Interviewer: Let's put both chains on the page first. The target is a glutaredoxin domain-containing protein from Chloroflexota, and the binder is a 78-residue minibinder.
Target sequence: MEYSKTITVYGADWCSDCKRSKRVLDSRHIEYVWIDIDNNASALETVKSLNQGKRVLPTIVFPDGDVLVEPTDSELSSKL
Starting binder sequence: SREETLNYLDDLIKNFQESLEKMEKDPELAKIIAAYEVRKGKKVLKKAKKLGDKKIIKLAKKFIKAIKKALKEILANQ

Folding the sequences together gives this model.
């Protein structure tokens, strides 16, 4: 399976943890793709497929295929 | 730590307040937002109880109640 060359963050504008994760990535000057699930049924299904059918935000997909779900700031930082 | 827990709860409360307009306009999304906020509030409550911090416990409980009340009112207006 071929993965994106950038970090992808699935989330929503109302999601506090998504905002926190964005701030961590921004503070580290890490480039990422933001995908809003509110108006994107395909993106929502992708999140569910990655999380055993659960809508859990943020869901962060790394270029190596690793996935972080609802990470703490420390957990996210350790992957960067 | 107590300070980290309080700061996280403050962020949740602010985020919920900013979400109210969106919840009022979209009741199905409101269900999703409320479930998210309650789940996060319960995580804070669990941590506050482990810390023994009565003030954060009270605030977290009040926050959870406010979320449930807001959703109930939104759904009642359908």
């Amino acid at each position: 399976m071929e993965y994106s060359k950038t970090i992808t963050v699935y989330g929503a504008d109302w999601c506090s943890d998504c905002k926190r994760s964005k701030r961590v990535l921004d503070s580290r000057h890490i480039e990422y793709v933001w995908i809003d699930i509110d108006n994107n049924a395909s993106a929502l299904e992708t999140v569910k497929s990655l999380n055993q059918g659960k809508r859990v935000l943020p869901t962060i997909v790394f270029p190596d295929g690793d996935v972080l779900v609802e990470p703490t700031d420390s957990e996210l930082s350790s992957k960067l | 730590s107590r300070e980290e827990t309080l700061n996280y709860l403050d962020d949740l409360i602010k985020n919920f307040q900013e979400s109210l307009e969106k919840m009022e306009k979209d009741p199905e999304l409101a269900k999703i937002i409320a479930a998210y906020e309650v789940r996060k509030g319960k995580k804070v409550l669990k941590k506050a109880k482990k810390l023994g911090d009565k003030k954060i416990i009270k605030l977290a409980k009040k926050f959870i109640k406010a979320i449930k009340k807001a959703l109930k009112e939104i759904l009642a207006n359908q």
Where on the target does the binder sit?

Designer: On a patch made of helix residues Ser16, Asp17, Lys19, Arg20 and Arg23, plus loop residues Trp14, Cys15, Asp38, Arg55, Leu57 and Glu70. Binder helix 1 brings Tyr8, Asp11, Asn15 and Glu18, mostly facing the charged target helix. Binder helix 2 brings Leu29, Ile32, Ile33 and Tyr36 against target Trp14, and Arg39, Lys40 and Lys43 near target Glu70. Everything here, structures and outcomes alike, comes from computed predictions; no binding has been measured.

Interviewer: Start with R39M, on binder helix 2. Is the variant worth pursuing for binding?

Designer: No, it is predicted to bind far worse. In the template, Arg39 forms a salt bridge with target Glu70. Methionine is of similar length but carries no charge, so it can't replace that bridge, which probably explains the drop. The model gives no reliable placement for the variant, so its new contacts can't be read.

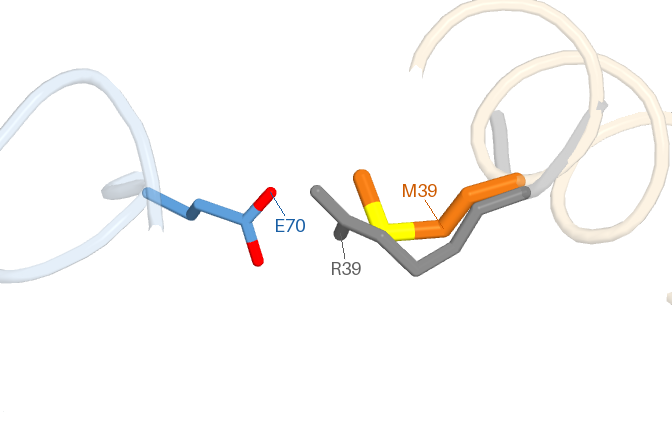
R39M on the template's pose, with the old side chain gray, the new one orange and target Glu70 blue. Here and below, any dashes link polar atoms that lie close in one sampled model; some don't hold up in repeat predictions, and the text doesn't count them.

Interviewer: How is the thermodynamic favourability of binding affected by N15Q, on binder helix 1?

Designer: It goes down, by a large margin in the predictions. Asn15 hydrogen-bonds to the backbone of target Trp14 and to target Lys19, and it rests against target Ser16. Glutamine keeps the same amide group on a longer side chain, so the extra length is the likely problem. The variant's own pose is too uncertain to show where that amide ends up.

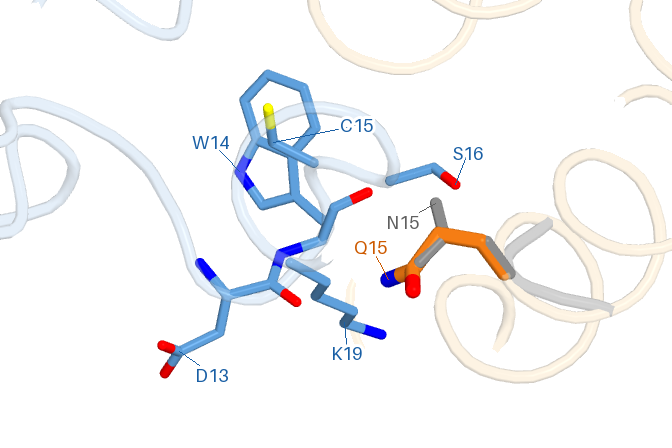
N15Q on the template's pose, beside target Trp14, Ser16 and Lys19.

Interviewer: Hey, Y8L: good idea or bad idea for binding?

Designer: Bad idea; predicted binding drops. Tyr8, near the start of binder helix 1, hydrogen-bonds to target Asp17 and lies against both Asp17 and target Arg20. Leucine is greasy and has no polar group to offer an aspartate, which plausibly accounts for the loss. The modelled interface is no longer dependable enough to list what Leu8 touches.

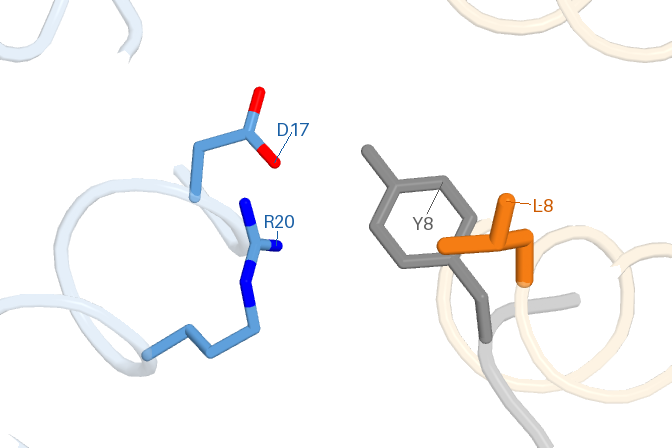
Y8L, with target Asp17 and Arg20 drawn.

Interviewer: Does E24A, toward the end of binder helix 1, undermine what the template already does well against the target?

Designer: No, it builds on it: predicted binding improves. Yet Glu24 has no lasting contact with the target, and neither does Ala24. The contacts therefore don't explain the gain, and I'd leave the cause open. The substitution is carried forward, so the template now has Ala24.

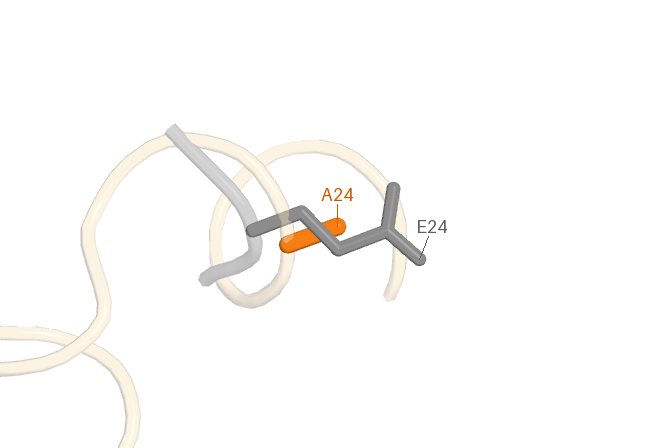
E24A, at a position with no target residue close enough to draw.

Interviewer: Back to position 8, with Y8A. Is the variant worth pursuing for binding?

Designer: No, it is expected to bind far worse. Tyr8 still supplies the hydrogen bond to target Asp17 and the packing over Asp17 and target Arg20. Alanine has neither the hydroxyl nor the ring, so both contributions should vanish, a likely reason for the fall. No trustworthy pose emerges for the variant.

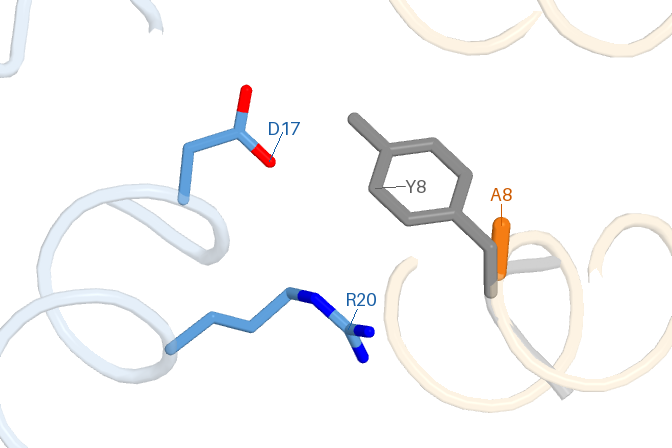
Y8A on the template's pose, facing target Asp17 and Arg20.

Interviewer: How is the thermodynamic favourability of binding affected by Y36F, in the middle of binder helix 2?

Designer: It goes down, and the predicted loss is large. Tyr36 packs against target Trp14 and Cys15, and its side chain hydrogen-bonds to the backbone of target Ser16 and Asp17. Phenylalanine keeps the ring but lacks the hydroxyl, so losing those hydrogen bonds is the probable cause. The model can't place the variant with confidence.

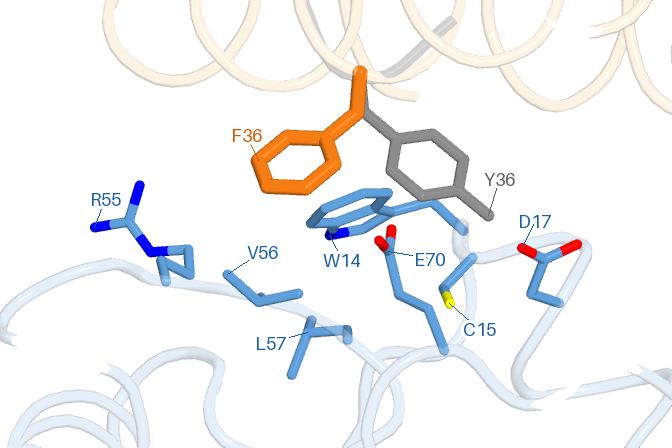
Y36F on the template's pose, near target Trp14, Cys15 and Asp17.

Interviewer: Hey, L12I, on binder helix 1: good idea or bad idea for binding?

Designer: Bad idea; binding is predicted to drop. Leu12 only grazes target Ser16, and Ile12 does the same. The two side chains are equally greasy and equal in size, differing only in where they branch. Nothing in the contacts accounts for the result.

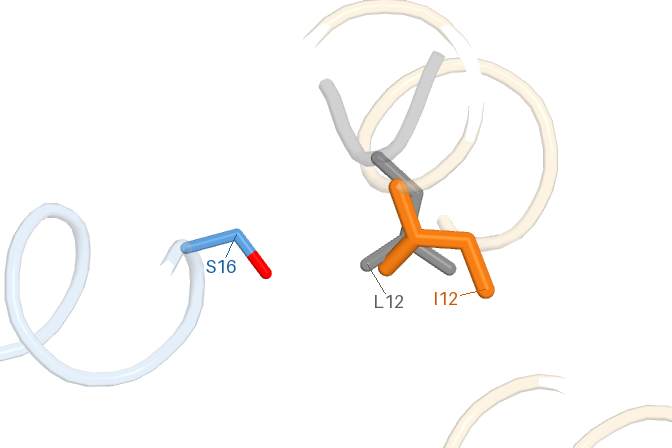
L12I, with target Ser16 drawn.

Interviewer: Does Y8S undermine what the template already does well against the target?

Designer: Yes, it undermines it, with a large predicted loss. Serine does carry a hydroxyl, but it is much smaller than tyrosine and has no ring to cover target Asp17 and Arg20. My inference is that a hydroxyl alone, without tyrosine's size, isn't enough here. The pose is again too uncertain to say whether Ser8 touches anything.

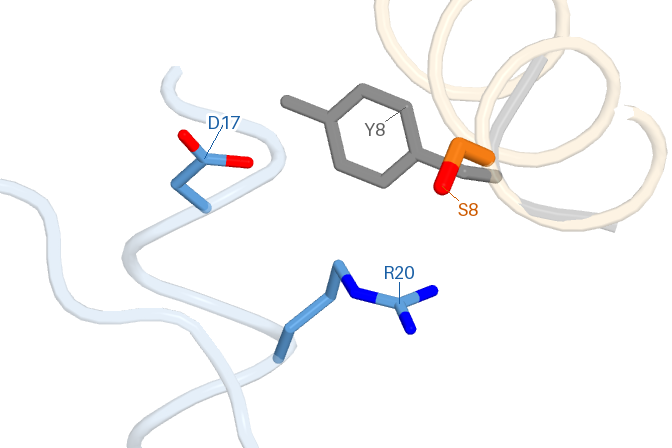
Y8S on the template's pose, with target Asp17 and Arg20 drawn.

Interviewer: R39Q returns to the binder residue that meets target Glu70. Is the variant worth pursuing for binding?

Designer: No, it is modelled as a far worse binder. Arg39 pairs its positive charge with the negative charge of target Glu70. Glutamine is polar but neutral, so at best it could offer a hydrogen bond in place of a salt bridge. That missing charge is the likely reason, though the variant's interface isn't predicted firmly enough to check.

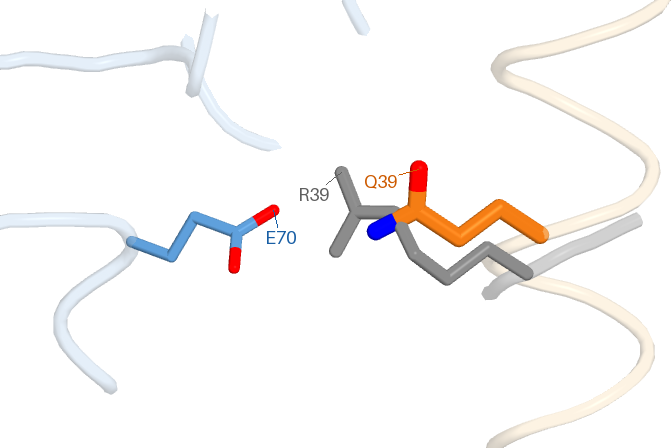
R39Q, opposite target Glu70.

Interviewer: How is the thermodynamic favourability of binding affected by Q17K, on binder helix 1?

Designer: It goes down in the predictions, a plain loss rather than a drastic one. Gln17 makes no stable contact with the target, and Lys17 makes none either. The substitution adds a positive charge, but no contact shows how that would matter, so the result stays unexplained.

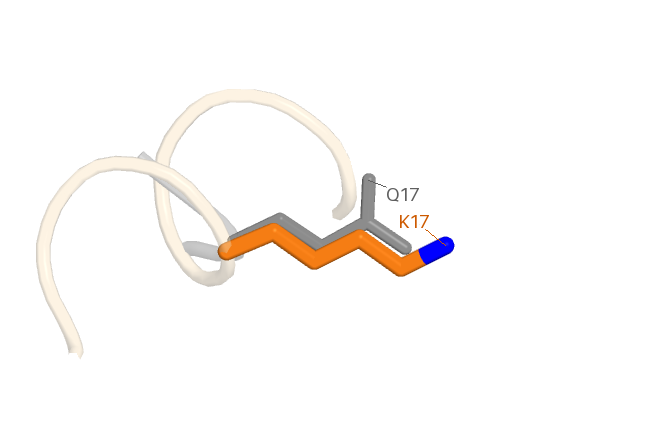
Q17K, at a position with no target residue close enough to draw.

Interviewer: Hey, L29V, at the start of binder helix 2: good idea or bad idea for binding?

Designer: Bad idea; predicted binding drops sharply. Leu29 packs against target Trp14, a large aromatic residue that suits greasy partners. Valine is just as greasy but smaller, so it probably covers less of the tryptophan. The variant's placement is unreliable, so that remains an inference.

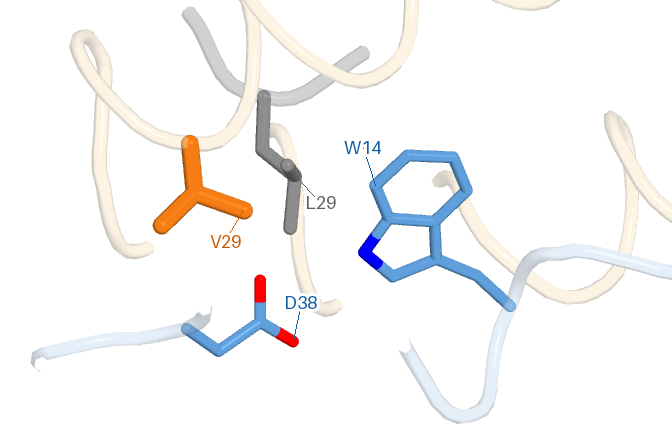
L29V, with target Trp14 and Asp38 drawn.

Interviewer: Does R39N undermine what the template already does well against the target?

Designer: Yes, it undermines it, and by a wide predicted margin. Asparagine is both neutral and shorter than arginine, so the salt bridge with target Glu70 can't survive. Methionine and glutamine also lack the charge and also fare far worse, which fits the idea that charge matters at this position. As with those two, no dependable pose is available.

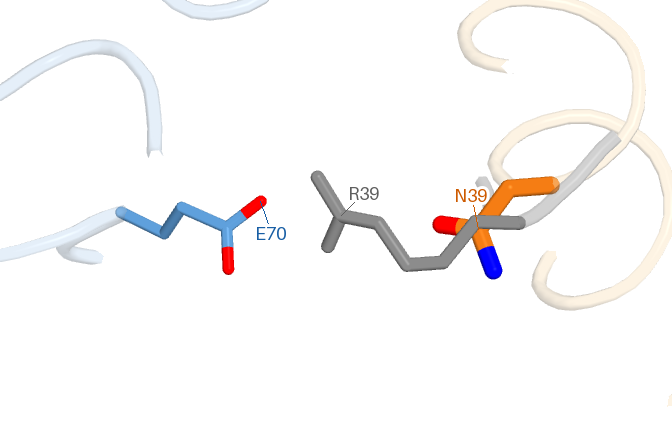
R39N, opposite target Glu70.

Interviewer: Now N7D, one residue before Tyr8 on binder helix 1. Is the variant worth pursuing for binding?

Designer: Yes, it is predicted to bind better. Asn7 has no steady partner on the target, while Asp7 forms a salt bridge with target Arg20. Giving a positively charged residue a negative partner is a sensible explanation for the gain. The substitution is carried forward, so the template now has Asp7 as well as Ala24.

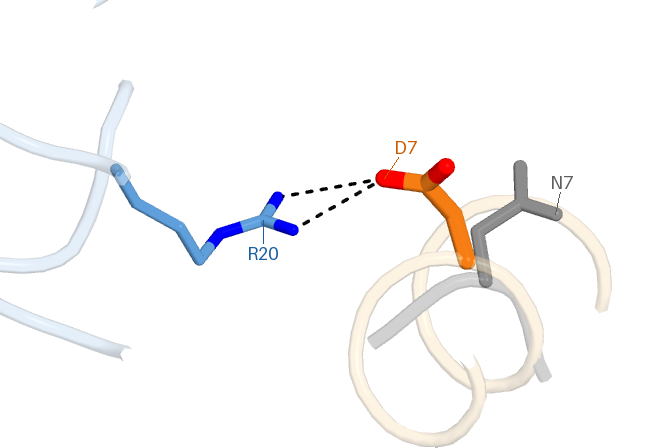
N7D, with target Arg20 drawn.

Interviewer: How is the thermodynamic favourability of binding affected by L29N?

Designer: It goes down, with a large predicted loss. Leu29 is the greasy residue resting on target Trp14, and asparagine replaces it with a polar side chain that is a poorer match for that surface. This probably costs the packing, though the variant's interface is too uncertain to confirm it.

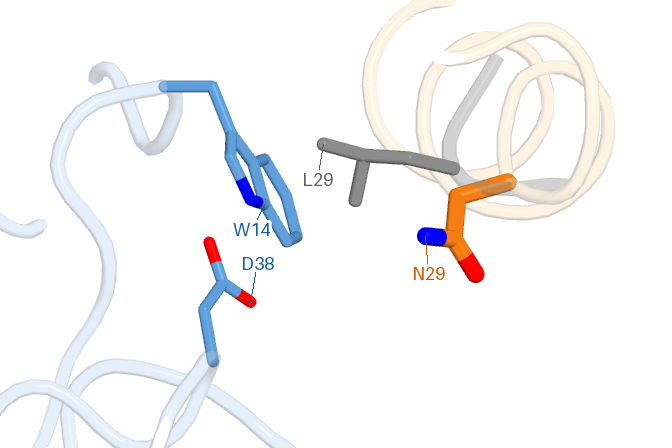
L29N on the template's pose, with target Trp14 and Asp38 drawn.

Interviewer: Hey, I32F, on binder helix 2: good idea or bad idea for binding?

Designer: Bad idea; binding is predicted to drop. Ile32 packs against target Trp14 and Arg55, and Phe32 packs against the same two residues. The list of contacts doesn't reveal the cause. Phenylalanine is bulkier, so a poorer fit is possible, but that is only a guess.

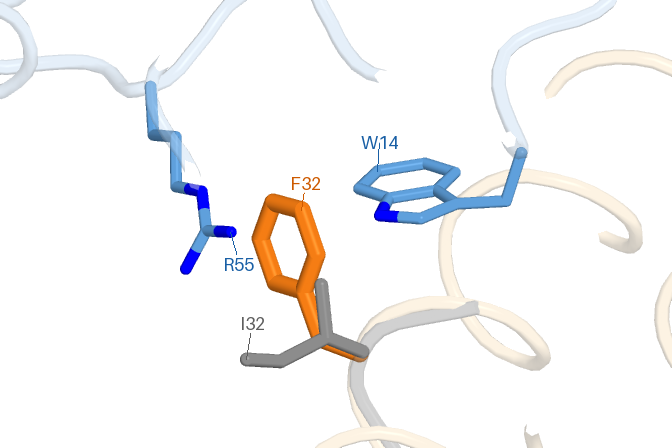
I32F, against target Trp14 and Arg55.

Interviewer: Does I33K undermine what the template already does well against the target?

Designer: Yes, it undermines it, with a large predicted loss. Lys33 still packs on target Trp14, as Ile33 does, and even adds a hydrogen bond to that residue's backbone. Tyr36 also gains packing on target Asp17. Elsewhere, though, Asn15 loses its hydrogen bonds to the Trp14 backbone and to target Lys19, and Glu18 loses its salt bridge with Lys19. Those losses on helix 1 may outweigh the local gains.

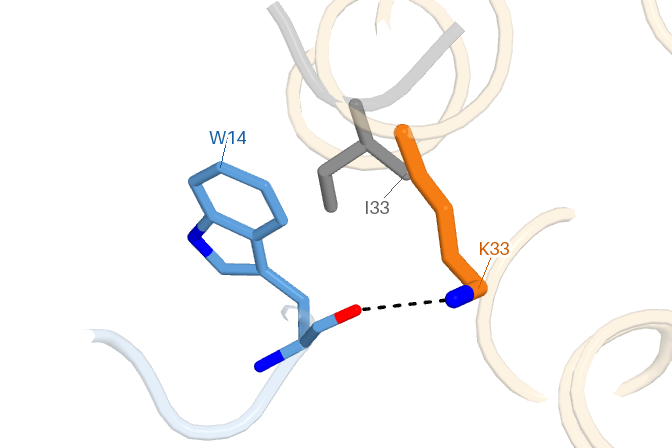
I33K, with target Trp14 drawn.

Interviewer: Position 8 again, with Y8W. Is the variant worth pursuing for binding?

Designer: No, it is predicted to bind worse. Trp8 keeps a hydrogen bond to target Asp17 but loses the packing on Asp17 and target Arg20. Two contacts appear elsewhere: Asp11 hydrogen-bonds through its own backbone to target Ser16, and Lys40 bonds to the backbone of target Leu57. They don't appear to compensate, perhaps because tryptophan's larger ring system fits less well here.

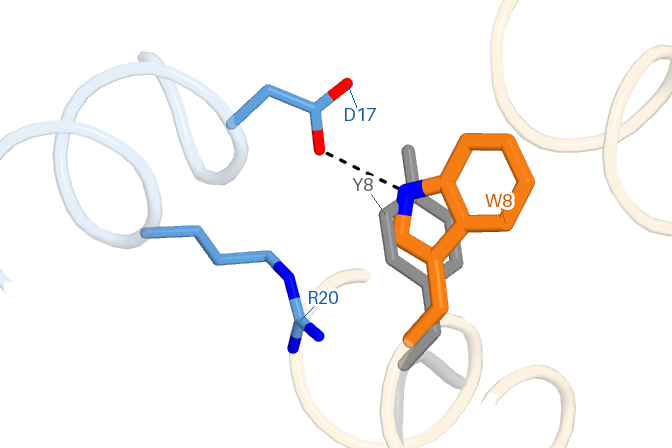
Y8W, with target Asp17 and Arg20 drawn.

Interviewer: How is the thermodynamic favourability of binding affected by S19K, on binder helix 1?

Designer: It goes down, and the predicted loss is large. Ser19 has only a slight touch on target Trp14, whereas Lys19 packs on it and hydrogen-bonds to its backbone. In exchange, Asn15 loses its hydrogen bond to that same backbone, and Tyr36 loses the one to the backbone of target Ser16. The new lysine may be displacing contacts that matter more.

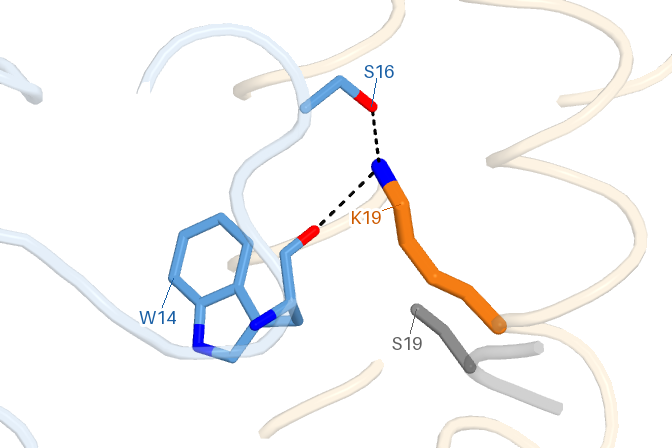
S19K, with target Trp14 and Ser16 drawn.

Interviewer: Hey, E37Y, beside Tyr36 on binder helix 2: good idea or bad idea for binding?

Designer: Good idea; predicted affinity rises. Glu37 makes only a faint contact with target Trp14. Tyr37 hydrogen-bonds to the backbone of Trp14 and Ser16 and packs on Ser16. Asn15 shifts too, gaining a hydrogen bond to Ser16 and packing on target Lys19 while losing its bond to the Trp14 backbone, and Leu29 loses its packing on Trp14. Tyrosine's ring and hydroxyl plausibly supply the net gain. The substitution is carried forward.

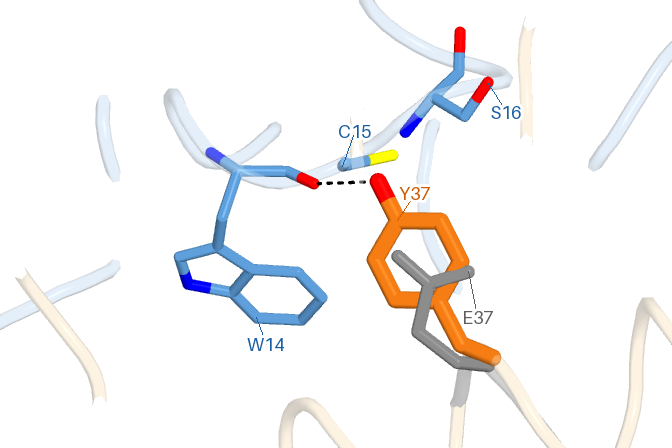
E37Y, with target Trp14, Cys15 and Ser16 drawn.

Interviewer: Which design stands as the overall best?

Designer: This last template, which combines E24A + N7D + E37Y and is predicted to bind far better than the starting design.
Final binder sequence: SREETLDYLDDLIKNFQESLEKMAKDPELAKIIAAYYVRKGKKVLKKAKKLGDKKIIKLAKKFIKAIKKALKEILANQ

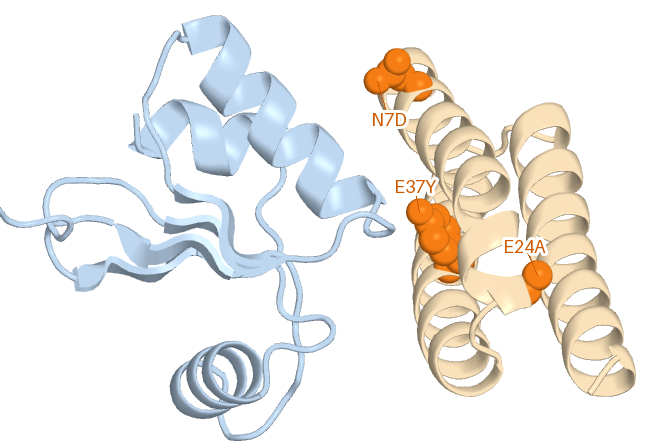
The whole final complex, with the target pale blue, the binder pale orange and the changed side chains as orange spheres.

Interviewer: So what does this target want from a binder?

Designer: The predictions favor matching charge with charge at both edges of the site. On helix 1, acidic residues suit the target's basic helix: Asp7 and Asp11 meet Arg20, Asp11 also reaches Arg23, and Glu18 meets Lys19. On helix 2, Arg39 and Lys40 meet Glu70, and Lys40 also meets Asp17. Position 39 is the best tested of these, and all three neutral replacements fare far worse.

Interviewer: And between those edges?

Designer: Target Trp14 favors greasy cover from Ile32 and Ile33, with Tyr36 adding both a ring and a hydroxyl. Leu29 is subtler: valine and asparagine were both predicted far worse there, yet its packing on Trp14 is gone once Tyr37 arrives, and neither was retried afterwards. Position 8 favors tyrosine over leucine, alanine, serine and tryptophan, so ring, hydroxyl and size seem to count together. Asn15 appears sensitive to length, though only glutamine was tried.

Interviewer: What is best avoided?

Designer: Removing the charge at 39, trimming or enlarging Tyr8, and placing lysine at 19 or 33, where new local contacts come with losses elsewhere. A longer contact list isn't automatically a better interface. Some effects, such as those of E24A, L12I and Q17K, have no visible explanation at the interface, so they are better treated as observations about this design than as rules.